A minibinder against an actinomycete methyltransferase domain

An isoleucine on a glycine-rich loop is the landmark of this site on a methyltransferase type 11 domain-containing protein from Actinomycetota. The loop offers backbone groups for hydrogen bonding, and the strands beside it carry arginines, glutamates, a serine and a tryptophan. All structures and binding outcomes here are computed, with no measured affinities behind them.

Target sequence: MVMIDIGGGTIPAAGCINLDPHHGQGEWRRKIQDGIPMPDNSVVAVRASHVMEHVPSGDERLFVMNEVYRVLISGGTFEIIVPCVGANGKLIEGWWAYADPTHVSFWYYPESWLYFCDGPFKPNADYGMKIWSALRDEDMELRMGWEARVVLRKP

Starting binder, 82 residues: MHLDTSRLRRAATSRPLRRLLEEQLQAVARAVASGNATPKTVKEGVMRAFMEEIVKIDDPDDRYTALKLKDHLIDLVEAAYQ

Predicted starting complex, target first:
């Protein structure tokens, strides 16, 4: 069973292959924007913690979302942990997402994930997005109003 | 309840990271053992402590490692309350 930690740094999640431009081994020493060196439908789980805020929104975010979708098996999971701003309007609690000058893109909890999932924010094929399963409440957590943990599931 | 912390300790190579990690491992162990904490409040304590120190860390590699240590410690808290 293959599990991948995107940007695992010096301590990738236990049991995961570390896809990291500085700490990856061999072909795994790369940016996520360079793709995942795995066949379609071959990976059971992917984690990206404190990585997606460094992937520009638009084409690069779409590429990364689609690339993870491609390599996951049916029922496989993509766990995203990222600083965020909440839809509840508590921008003060979300200060870190904005204040860190290395953050190039922002995630709005939970709407930024809803655009990729079956549900009320129907992405259409013209955007080139793969459609993840509808989000489940147990797969979503907003921590202290400014860090999101969301698990996406491939249908 | 068993917490496998050896990987985390090995990764905390700088003195500030080691001190922060050890303080938080003890705080988590005490909170879990007390029976009076919830996973939510324990995780919030970890997040608060790590973020207060992360903004003070000069070395970017240490800052990123601190974020990863926070994540792994939160994973251990989740496991402890299963």
């Amino acid at each position: 069973m293959v599990m991948i930690d995107i940007g695992g740094g010096t301590i990738p999640a236990a049991g995961c292959i570390n896809l990291d431009p500085h700490h990856g081994q061999g072909e795994w020493r790369r940016k996520i924007q360079d793709g995942i060196p795995m066949p379609d439908n071959s990976v059971v789980a992917v984690r990206a913690s404190h990585v997606m805020e460094h992937v520009p929104s638009g084409d690069e975010r779409l590429f990364v979302m689609n690339e993870v979708y491609r390599v996951l098996i049916s029922g496989g999971t993509f766990e995203i942990i990222v600083p965020c701003v909440g839809a509840n309007g508590k921008l003060i609690e979300g200060w870190w997402a904005y204040a860190d000058p290395t953050h190039v893109s922002f995630w709005y909890y939970p709407e930024s994930w809803l655009y990729f999932c079956d549900g009320p924010f129907k992405p259409n094929a013209d955007y080139g997005m793969k459609i993840w399963s509808a989000l489940r409440d147990e797969d979503m957590e907003l921590r202290m109003g400014w860090e999101a943990r969301v698990v996406l599931r491939k249908p | 309840m068993h917490l496998d912390t050896s990987r985390l300790r090995r990764a905390a190579t700088s003195r500030p990271l080691r001190r922060l990690l050890e303080e938080q491992l003890q705080a988590v162990a005490r909170a879990v053992a007390s029976g009076n904490a919830t996973p939510k409040t324990v995780k919030e304590g970890v997040m608060r402590a790590f973020m207060e120190e992360i903004v003070k860390i000069d070395d970017p590699d240490d800052r990123y490692t601190a974020l990863k240590l926070k994540d792994h410690l939160i994973d251990l808290v989740e496991a402890a309350y299963q």

The binder's fourth helix supplies most of the interface. Its Tyr64, Thr65, Lys68, Leu69 and His72 meet the loop around target Ile11, while its Lys70, Asp71, Ile74 and Asp75 face the strands. The first helix also reaches the loop, and the third lays Met47 and Met51 against target Trp146. Each mutant is made from the running best, initially this starting design, and compared with it.

Changing binder Leu67 to Phe, in the fourth helix, leaves predicted binding about the same. The leucine rests against target His50 and Trp96, whereas the phenylalanine touches only His50. The aromatic ring brings no evident advantage, and leucine stays.

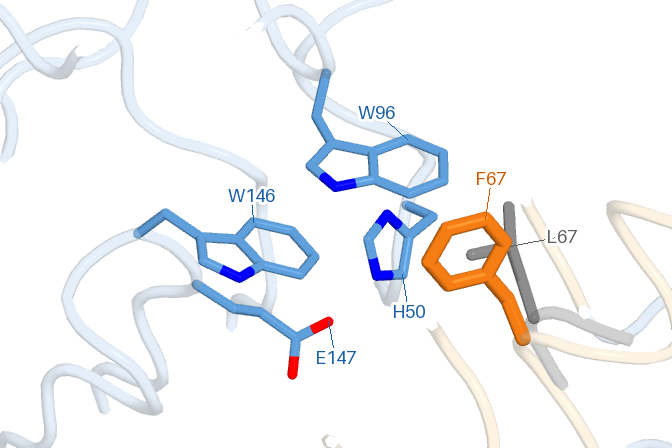
Leu67 to Phe with target His50, Trp96, Trp146 and Glu147; in the close-ups the old side chain is gray, the new one orange and the target's residues blue. Dashes in these pictures mark polar contacts in a single prediction; the discussion ignores those that don't recur across predictions.

The His72 to Gln mutant performs on a par with the running best in silico. Histidine hydrogen-bonds to the backbone of target Ile11 and lies against Ile11 and Ala13. Glutamine keeps the Ile11 interactions and trades the Ala13 contact for a hydrogen bond to the backbone of Pro12. The exchange appears even and is not adopted.

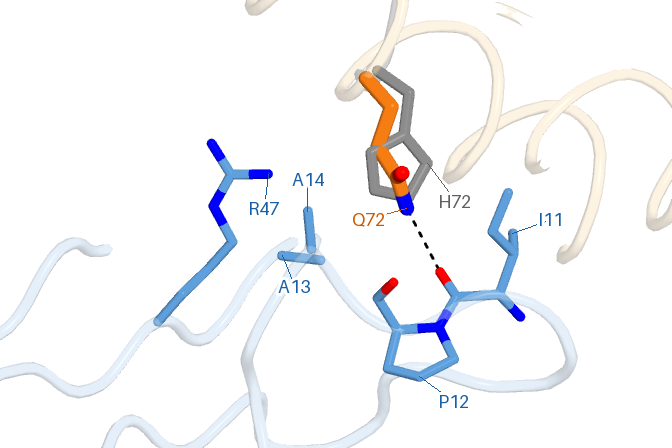
His72 to Gln beside target Ile11, Pro12, Ala13, Ala14 and Arg47.

In the binder's first helix, Ala11 to Tyr is predicted to weaken binding. The alanine methyl sits against target Ile11, and tyrosine extends the contact to Thr10. More contact need not mean a better fit, and the ring may be too bulky this close to the loop.

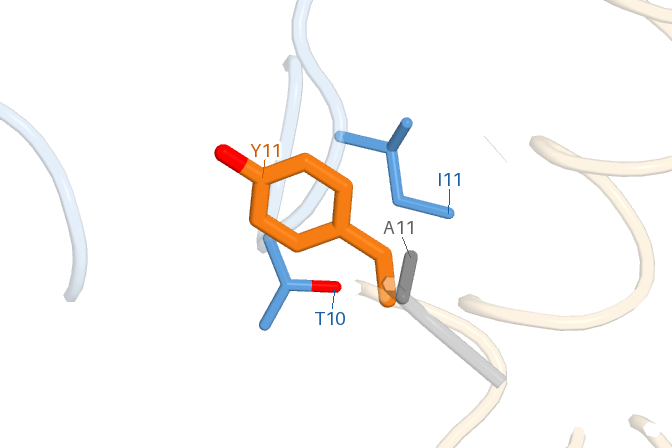
Binder Ala11 to Tyr beside target Thr10 and Ile11.

With Asp75 changed to Ser, the binder underperforms in silico. Aspartate forms a salt bridge with Arg47 on a target strand, while the short, neutral serine finds no lasting partner. Binder Asp71, a helical turn away, takes up a bridge to Arg47, but this apparently does not make good the loss.

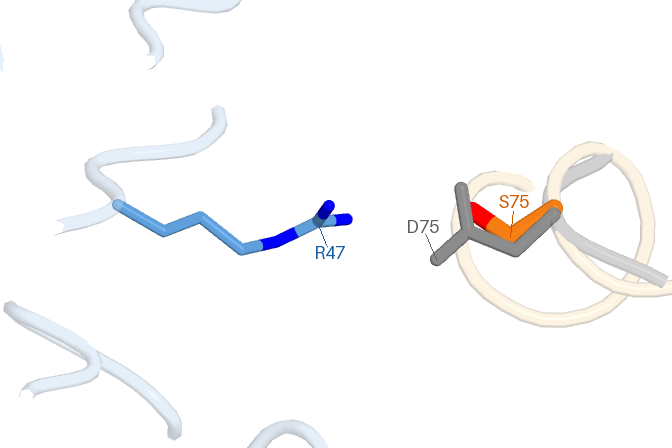
Asp75 to Ser with target Arg47.

Mutating binder Asp71 to His is predicted to weaken binding greatly. Aspartate hydrogen-bonds to target Ser49, although it lies near the like charge of Glu147. Histidine keeps that bond and adds contact with target Arg47 and Ile81, and binder Lys70 gains a hydrogen bond to target His50. These gains do not explain the result; possibly a ring fits poorly where a small carboxylate sat.

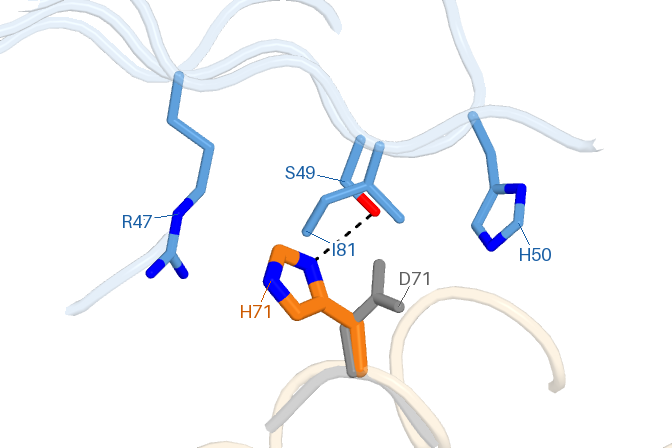
Asp71 to His among target Arg47, Ser49, His50 and Ile81.

Binder Leu69 to Ile makes no appreciable difference to predicted binding. Either isomer gives target Ile11 a hydrophobic neighbor, so the position of the branch seems unimportant. Leucine is retained.

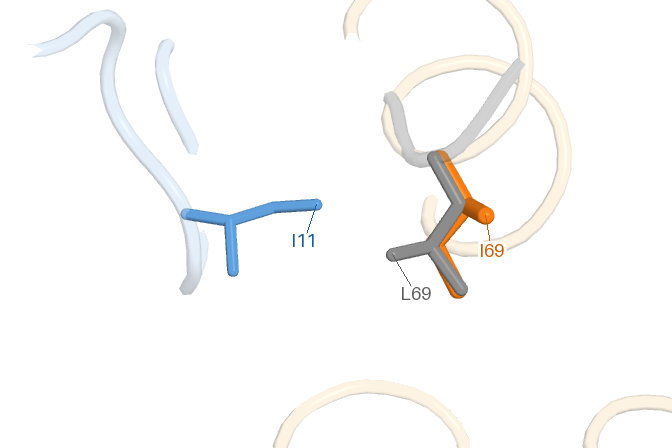
Leu69 to Ile next to target Ile11.

The Lys68 to Tyr mutant underperforms in silico by a wide margin. Lysine runs along target Gly8 and Ile11 and hydrogen-bonds to the backbones of Gly7 and Ser49. Tyrosine keeps the loop contacts but loses Ser49. Elsewhere, binder Tyr64 leaves target Gly7 and bonds to His54, and binder Val55 meets target Trp95. A rigid phenol probably cannot replace a flexible chain whose ammonium tip links loop and strand.

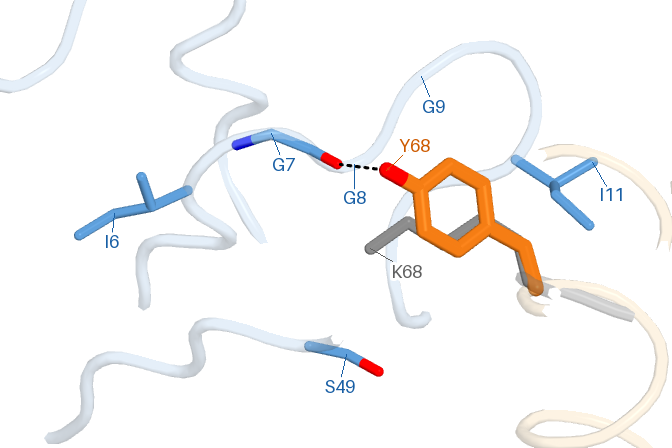
Lys68 to Tyr with target Ile6, Gly7, Gly8, Gly9, Ile11 and Ser49.

Weaker binding is predicted when binder Ala11 is changed to Met. Like tyrosine, methionine reaches target Thr10 as well as Ile11. Since a flexible chain and an aromatic ring both do worse than alanine, size is the likely difficulty.

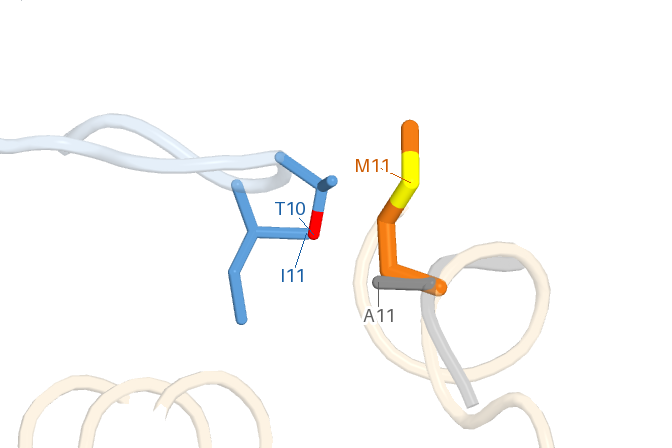
Binder Ala11 to Met beside target Thr10 and Ile11.

Binder Ala11 to Gly comes out level with the running best in silico. Glycine only grazes target Thr10 and Ile11, so the alanine methyl's contact with Ile11 seems to contribute little. Staying small appears to be what matters here, and alanine remains.

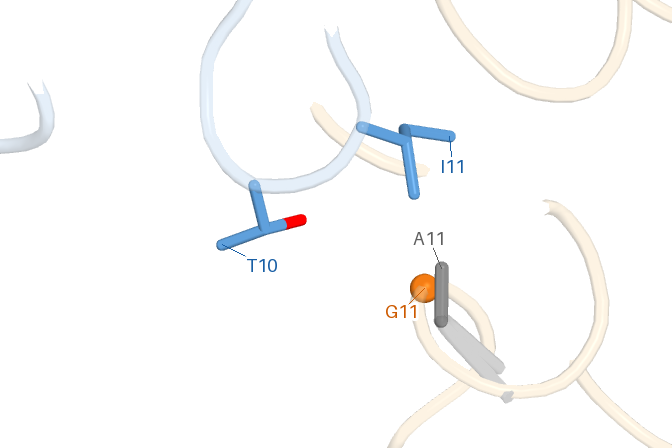
Binder Ala11 to Gly beside target Thr10 and Ile11.

Predicted binding holds steady when binder His72 is changed to Ile. Isoleucine still leans on target Ile11, but it gives up the backbone hydrogen bond and the Ala13 contact. That bond is apparently dispensable, or else hydrophobic contact compensates. The mutation is not carried forward.

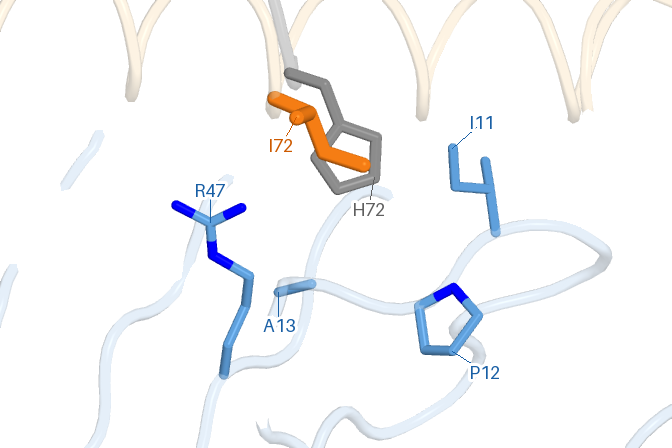
His72 to Ile with target Ile11, Pro12, Ala13 and Arg47.

Binder Ile74 to Gln underperforms in silico. Isoleucine lies against target Arg143, and glutamine keeps that contact while adding a hydrogen bond. Binder Glu78 also ceases to sit near the like charge of target Glu141. Both changes look helpful, so the cause is uncertain. A hydrophobic side chain may suit the arginine's aliphatic stem better than an amide that must shed water.

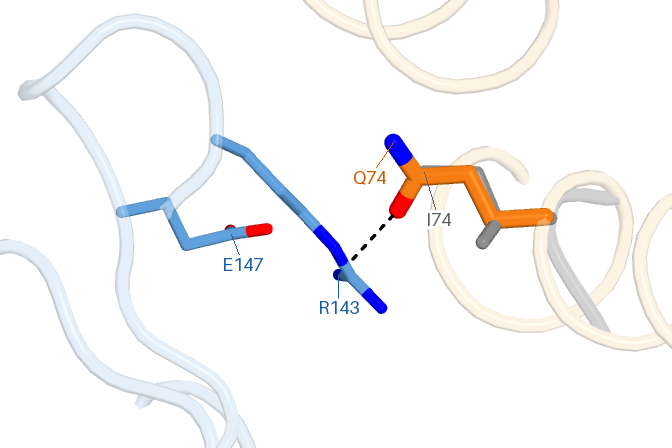
Ile74 to Gln near target Arg143 and Glu147.

Changing binder Lys68 to Gly is predicted to weaken binding. The hydrogen bonds to the target backbone at Gly7 and Ser49 vanish, leaving only a faint touch on Ile11. Binder Tyr64 again loses its hold on Gly7, which suggests that the lysine also helps to seat its neighbor on the loop.

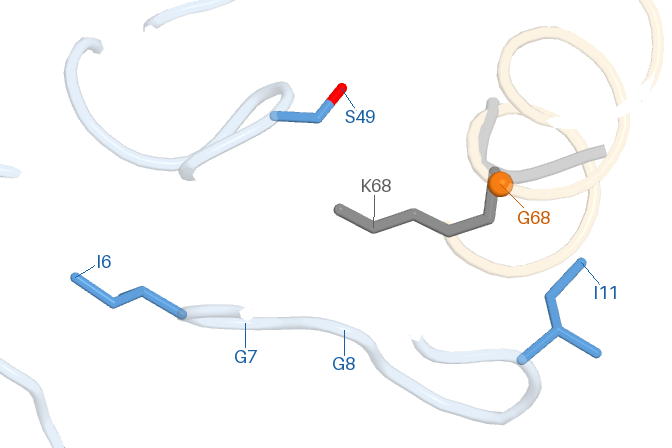
Lys68 to Gly with target Ile6, Gly7, Gly8, Ile11 and Ser49.

The His72 to Asn mutant outperforms the starting design in silico and becomes the running best. Asparagine preserves the contact with target Ile11 and the hydrogen bond to its backbone, while dropping Ala13. An amide is a natural partner for exposed backbone, but glutamine offers one too without benefit, so the contacts do not account for the gain.

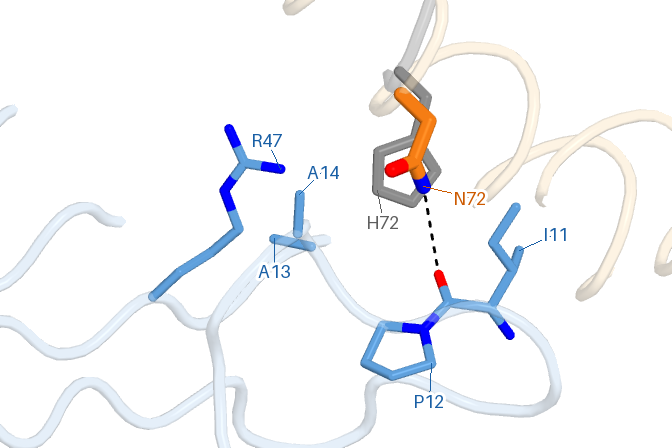
His72 to Asn beside target Ile11, Pro12, Ala13, Ala14 and Arg47.

In the binder that now carries Asn72, Asp71 to Tyr is predicted to weaken binding severely. The hydrogen bond to target Ser49 is lost. Tyrosine instead presses against target Ile81 and Glu147 and hydrogen-bonds to Arg143 and Glu147, while binder Glu44 parts from target Met144. As with histidine, new contacts accompany a much poorer result, consistent with too little room for a ring against these strands.

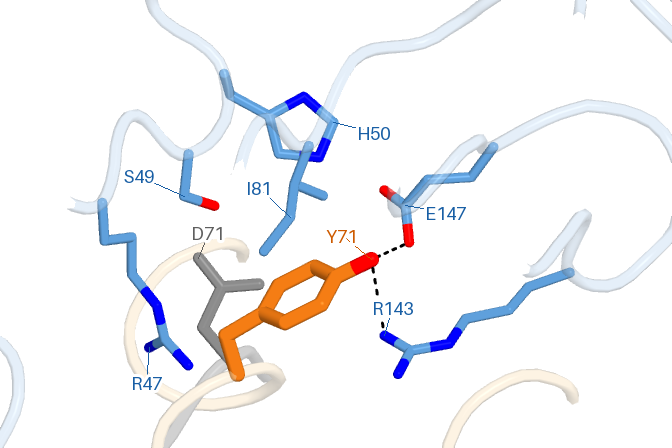
Asp71 to Tyr among target Arg47, Ser49, His50, Ile81, Arg143 and Glu147.

Binder Tyr81 to Phe, near the end of the fourth helix, is neutral in silico. Neither ring makes a persistent contact with the target, so the hydroxyl has no evident role at the interface. Tyrosine stays.

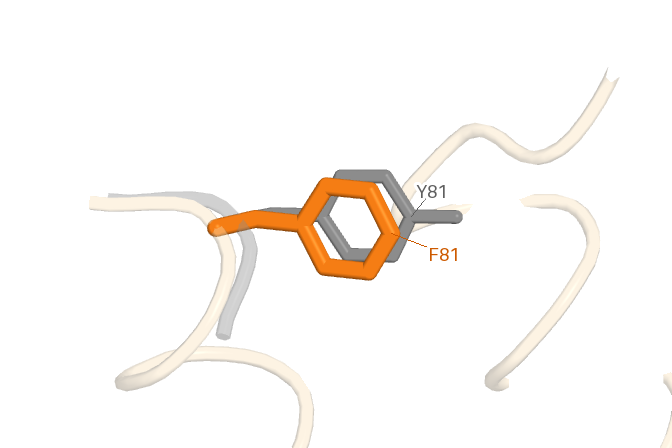
Binder Tyr81 to Phe, with no target residue close enough to be drawn.

Asp75 to Ser, this time in the Asn72 binder, is again predicted to weaken binding. Serine merely brushes target Arg47, where aspartate makes a salt bridge. The same outcome in both backgrounds supports a contribution from this charge pair.

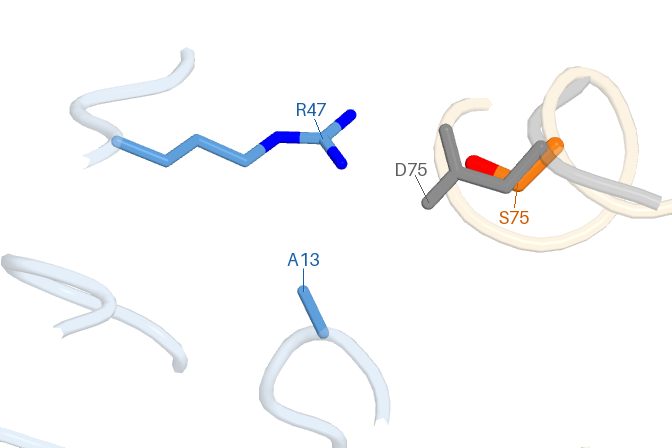
Asp75 to Ser with target Ala13 and Arg47.

Gln24 to Met, in the binder's second helix, is predicted to strengthen binding, and it joins Asn72 in the running best. Neither side chain keeps contact with the target. The interface changes instead at binder Met51, which exchanges target Trp96 for Met144. The effect is presumably indirect, perhaps through the packing of the binder's own helices, but the contacts do not establish a mechanism.

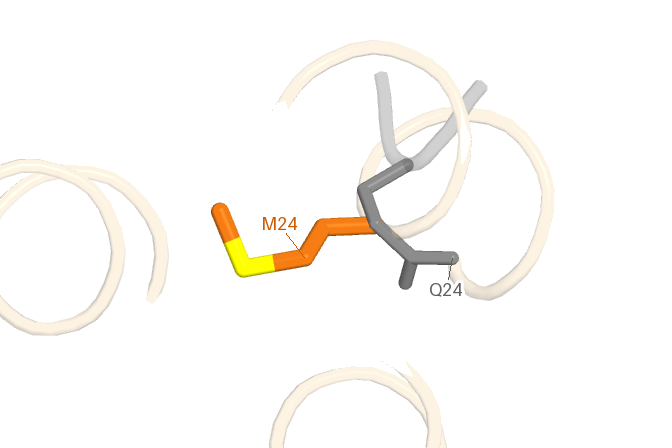
Gln24 to Met, with no target residue close enough to be drawn.

The Asn72 to Tyr mutant roughly matches the running best in silico. Tyrosine lies against target Ile11 and Ala14 but lacks asparagine's backbone hydrogen bond. Binder Arg7, Leu8 and Thr65 lose their respective contacts with target Ala14, Ile11 and Thr10, while binder Phe50 gains one with target Trp146. Gains and losses may cancel, and asparagine is kept.

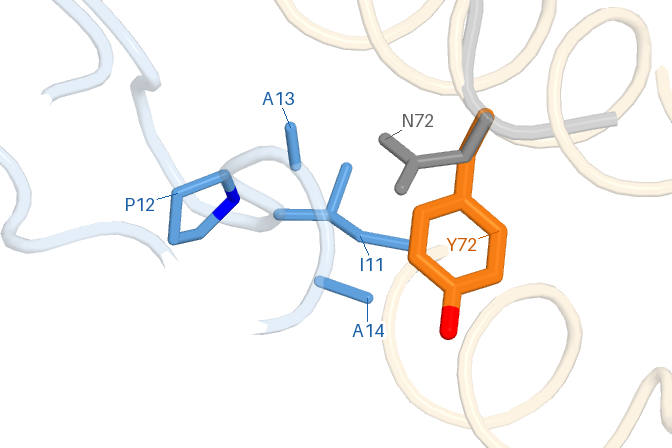
Asn72 to Tyr beside target Ile11, Pro12, Ala13 and Ala14.

Binder Asp75 to Glu underperforms in silico. Glutamate maintains the salt bridge and rests against target Arg47, but its longer chain brings the carboxylate near target Glu79. Binder Leu69 also loses contact with target Ile11. Repulsion or a small displacement of the helix could explain why conserving the charge is not enough.

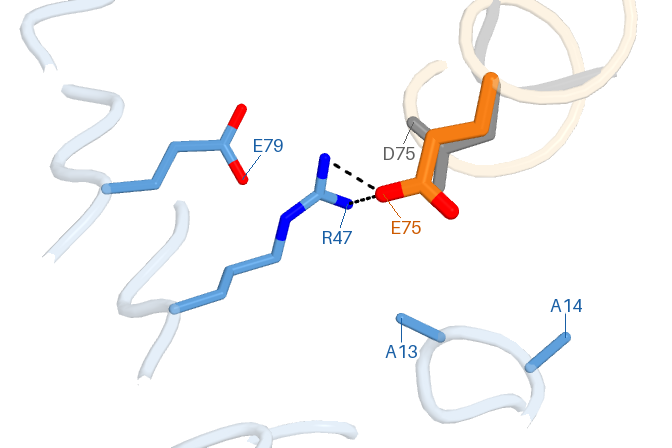
Asp75 to Glu with target Ala13, Ala14, Arg47 and Glu79.

The best design overall carries His72 to Asn and Gln24 to Met. It far outperforms the starting binder in silico, and its interface is predicted with confidence.

Final binder: MHLDTSRLRRAATSRPLRRLLEEMLQAVARAVASGNATPKTVKEGVMRAFMEEIVKIDDPDDRYTALKLKDNLIDLVEAAYQ

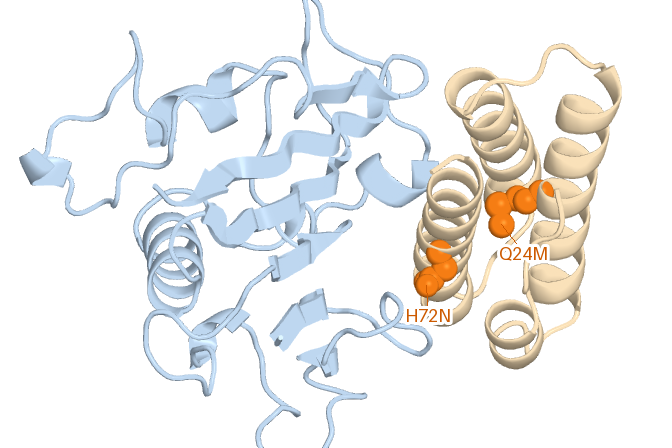
The final complex, with the target pale blue, the binder pale orange and the changed side chains, Met24 and Asn72, as orange spheres.

The predictions favor a binder whose fourth helix spans the target's glycine-rich loop and the adjacent strands. The clearest preferences are for lysine at 68, reaching the backbones of target Gly7 and Ser49; a compact aspartate at 71, bonding to target Ser49; a hydrophobic isoleucine at 74, against target Arg143; and aspartate at 75, with the charge and length to pair with target Arg47. Binder Tyr64 on the loop, Met47 and Met51 against target Met144 and Trp146, and the salt bridges from binder Lys43 and Lys70 to target Glu141 and Glu147 also support the modelled interface, though no mutant tests them directly.

Around target Ile11, the predictions favor a small residue at binder position 11 and accept leucine or isoleucine at 69. Position 72 tolerates varied chemistry, with asparagine ahead of histidine and tyrosine about level with asparagine. Methionine at 24 helps from outside the interface. The changes to avoid are rings at 71, tyrosine or glycine at 68, bulk at 11, glutamine at 74, and a neutral or longer replacement at 75, even when the new side chain appears to add contacts.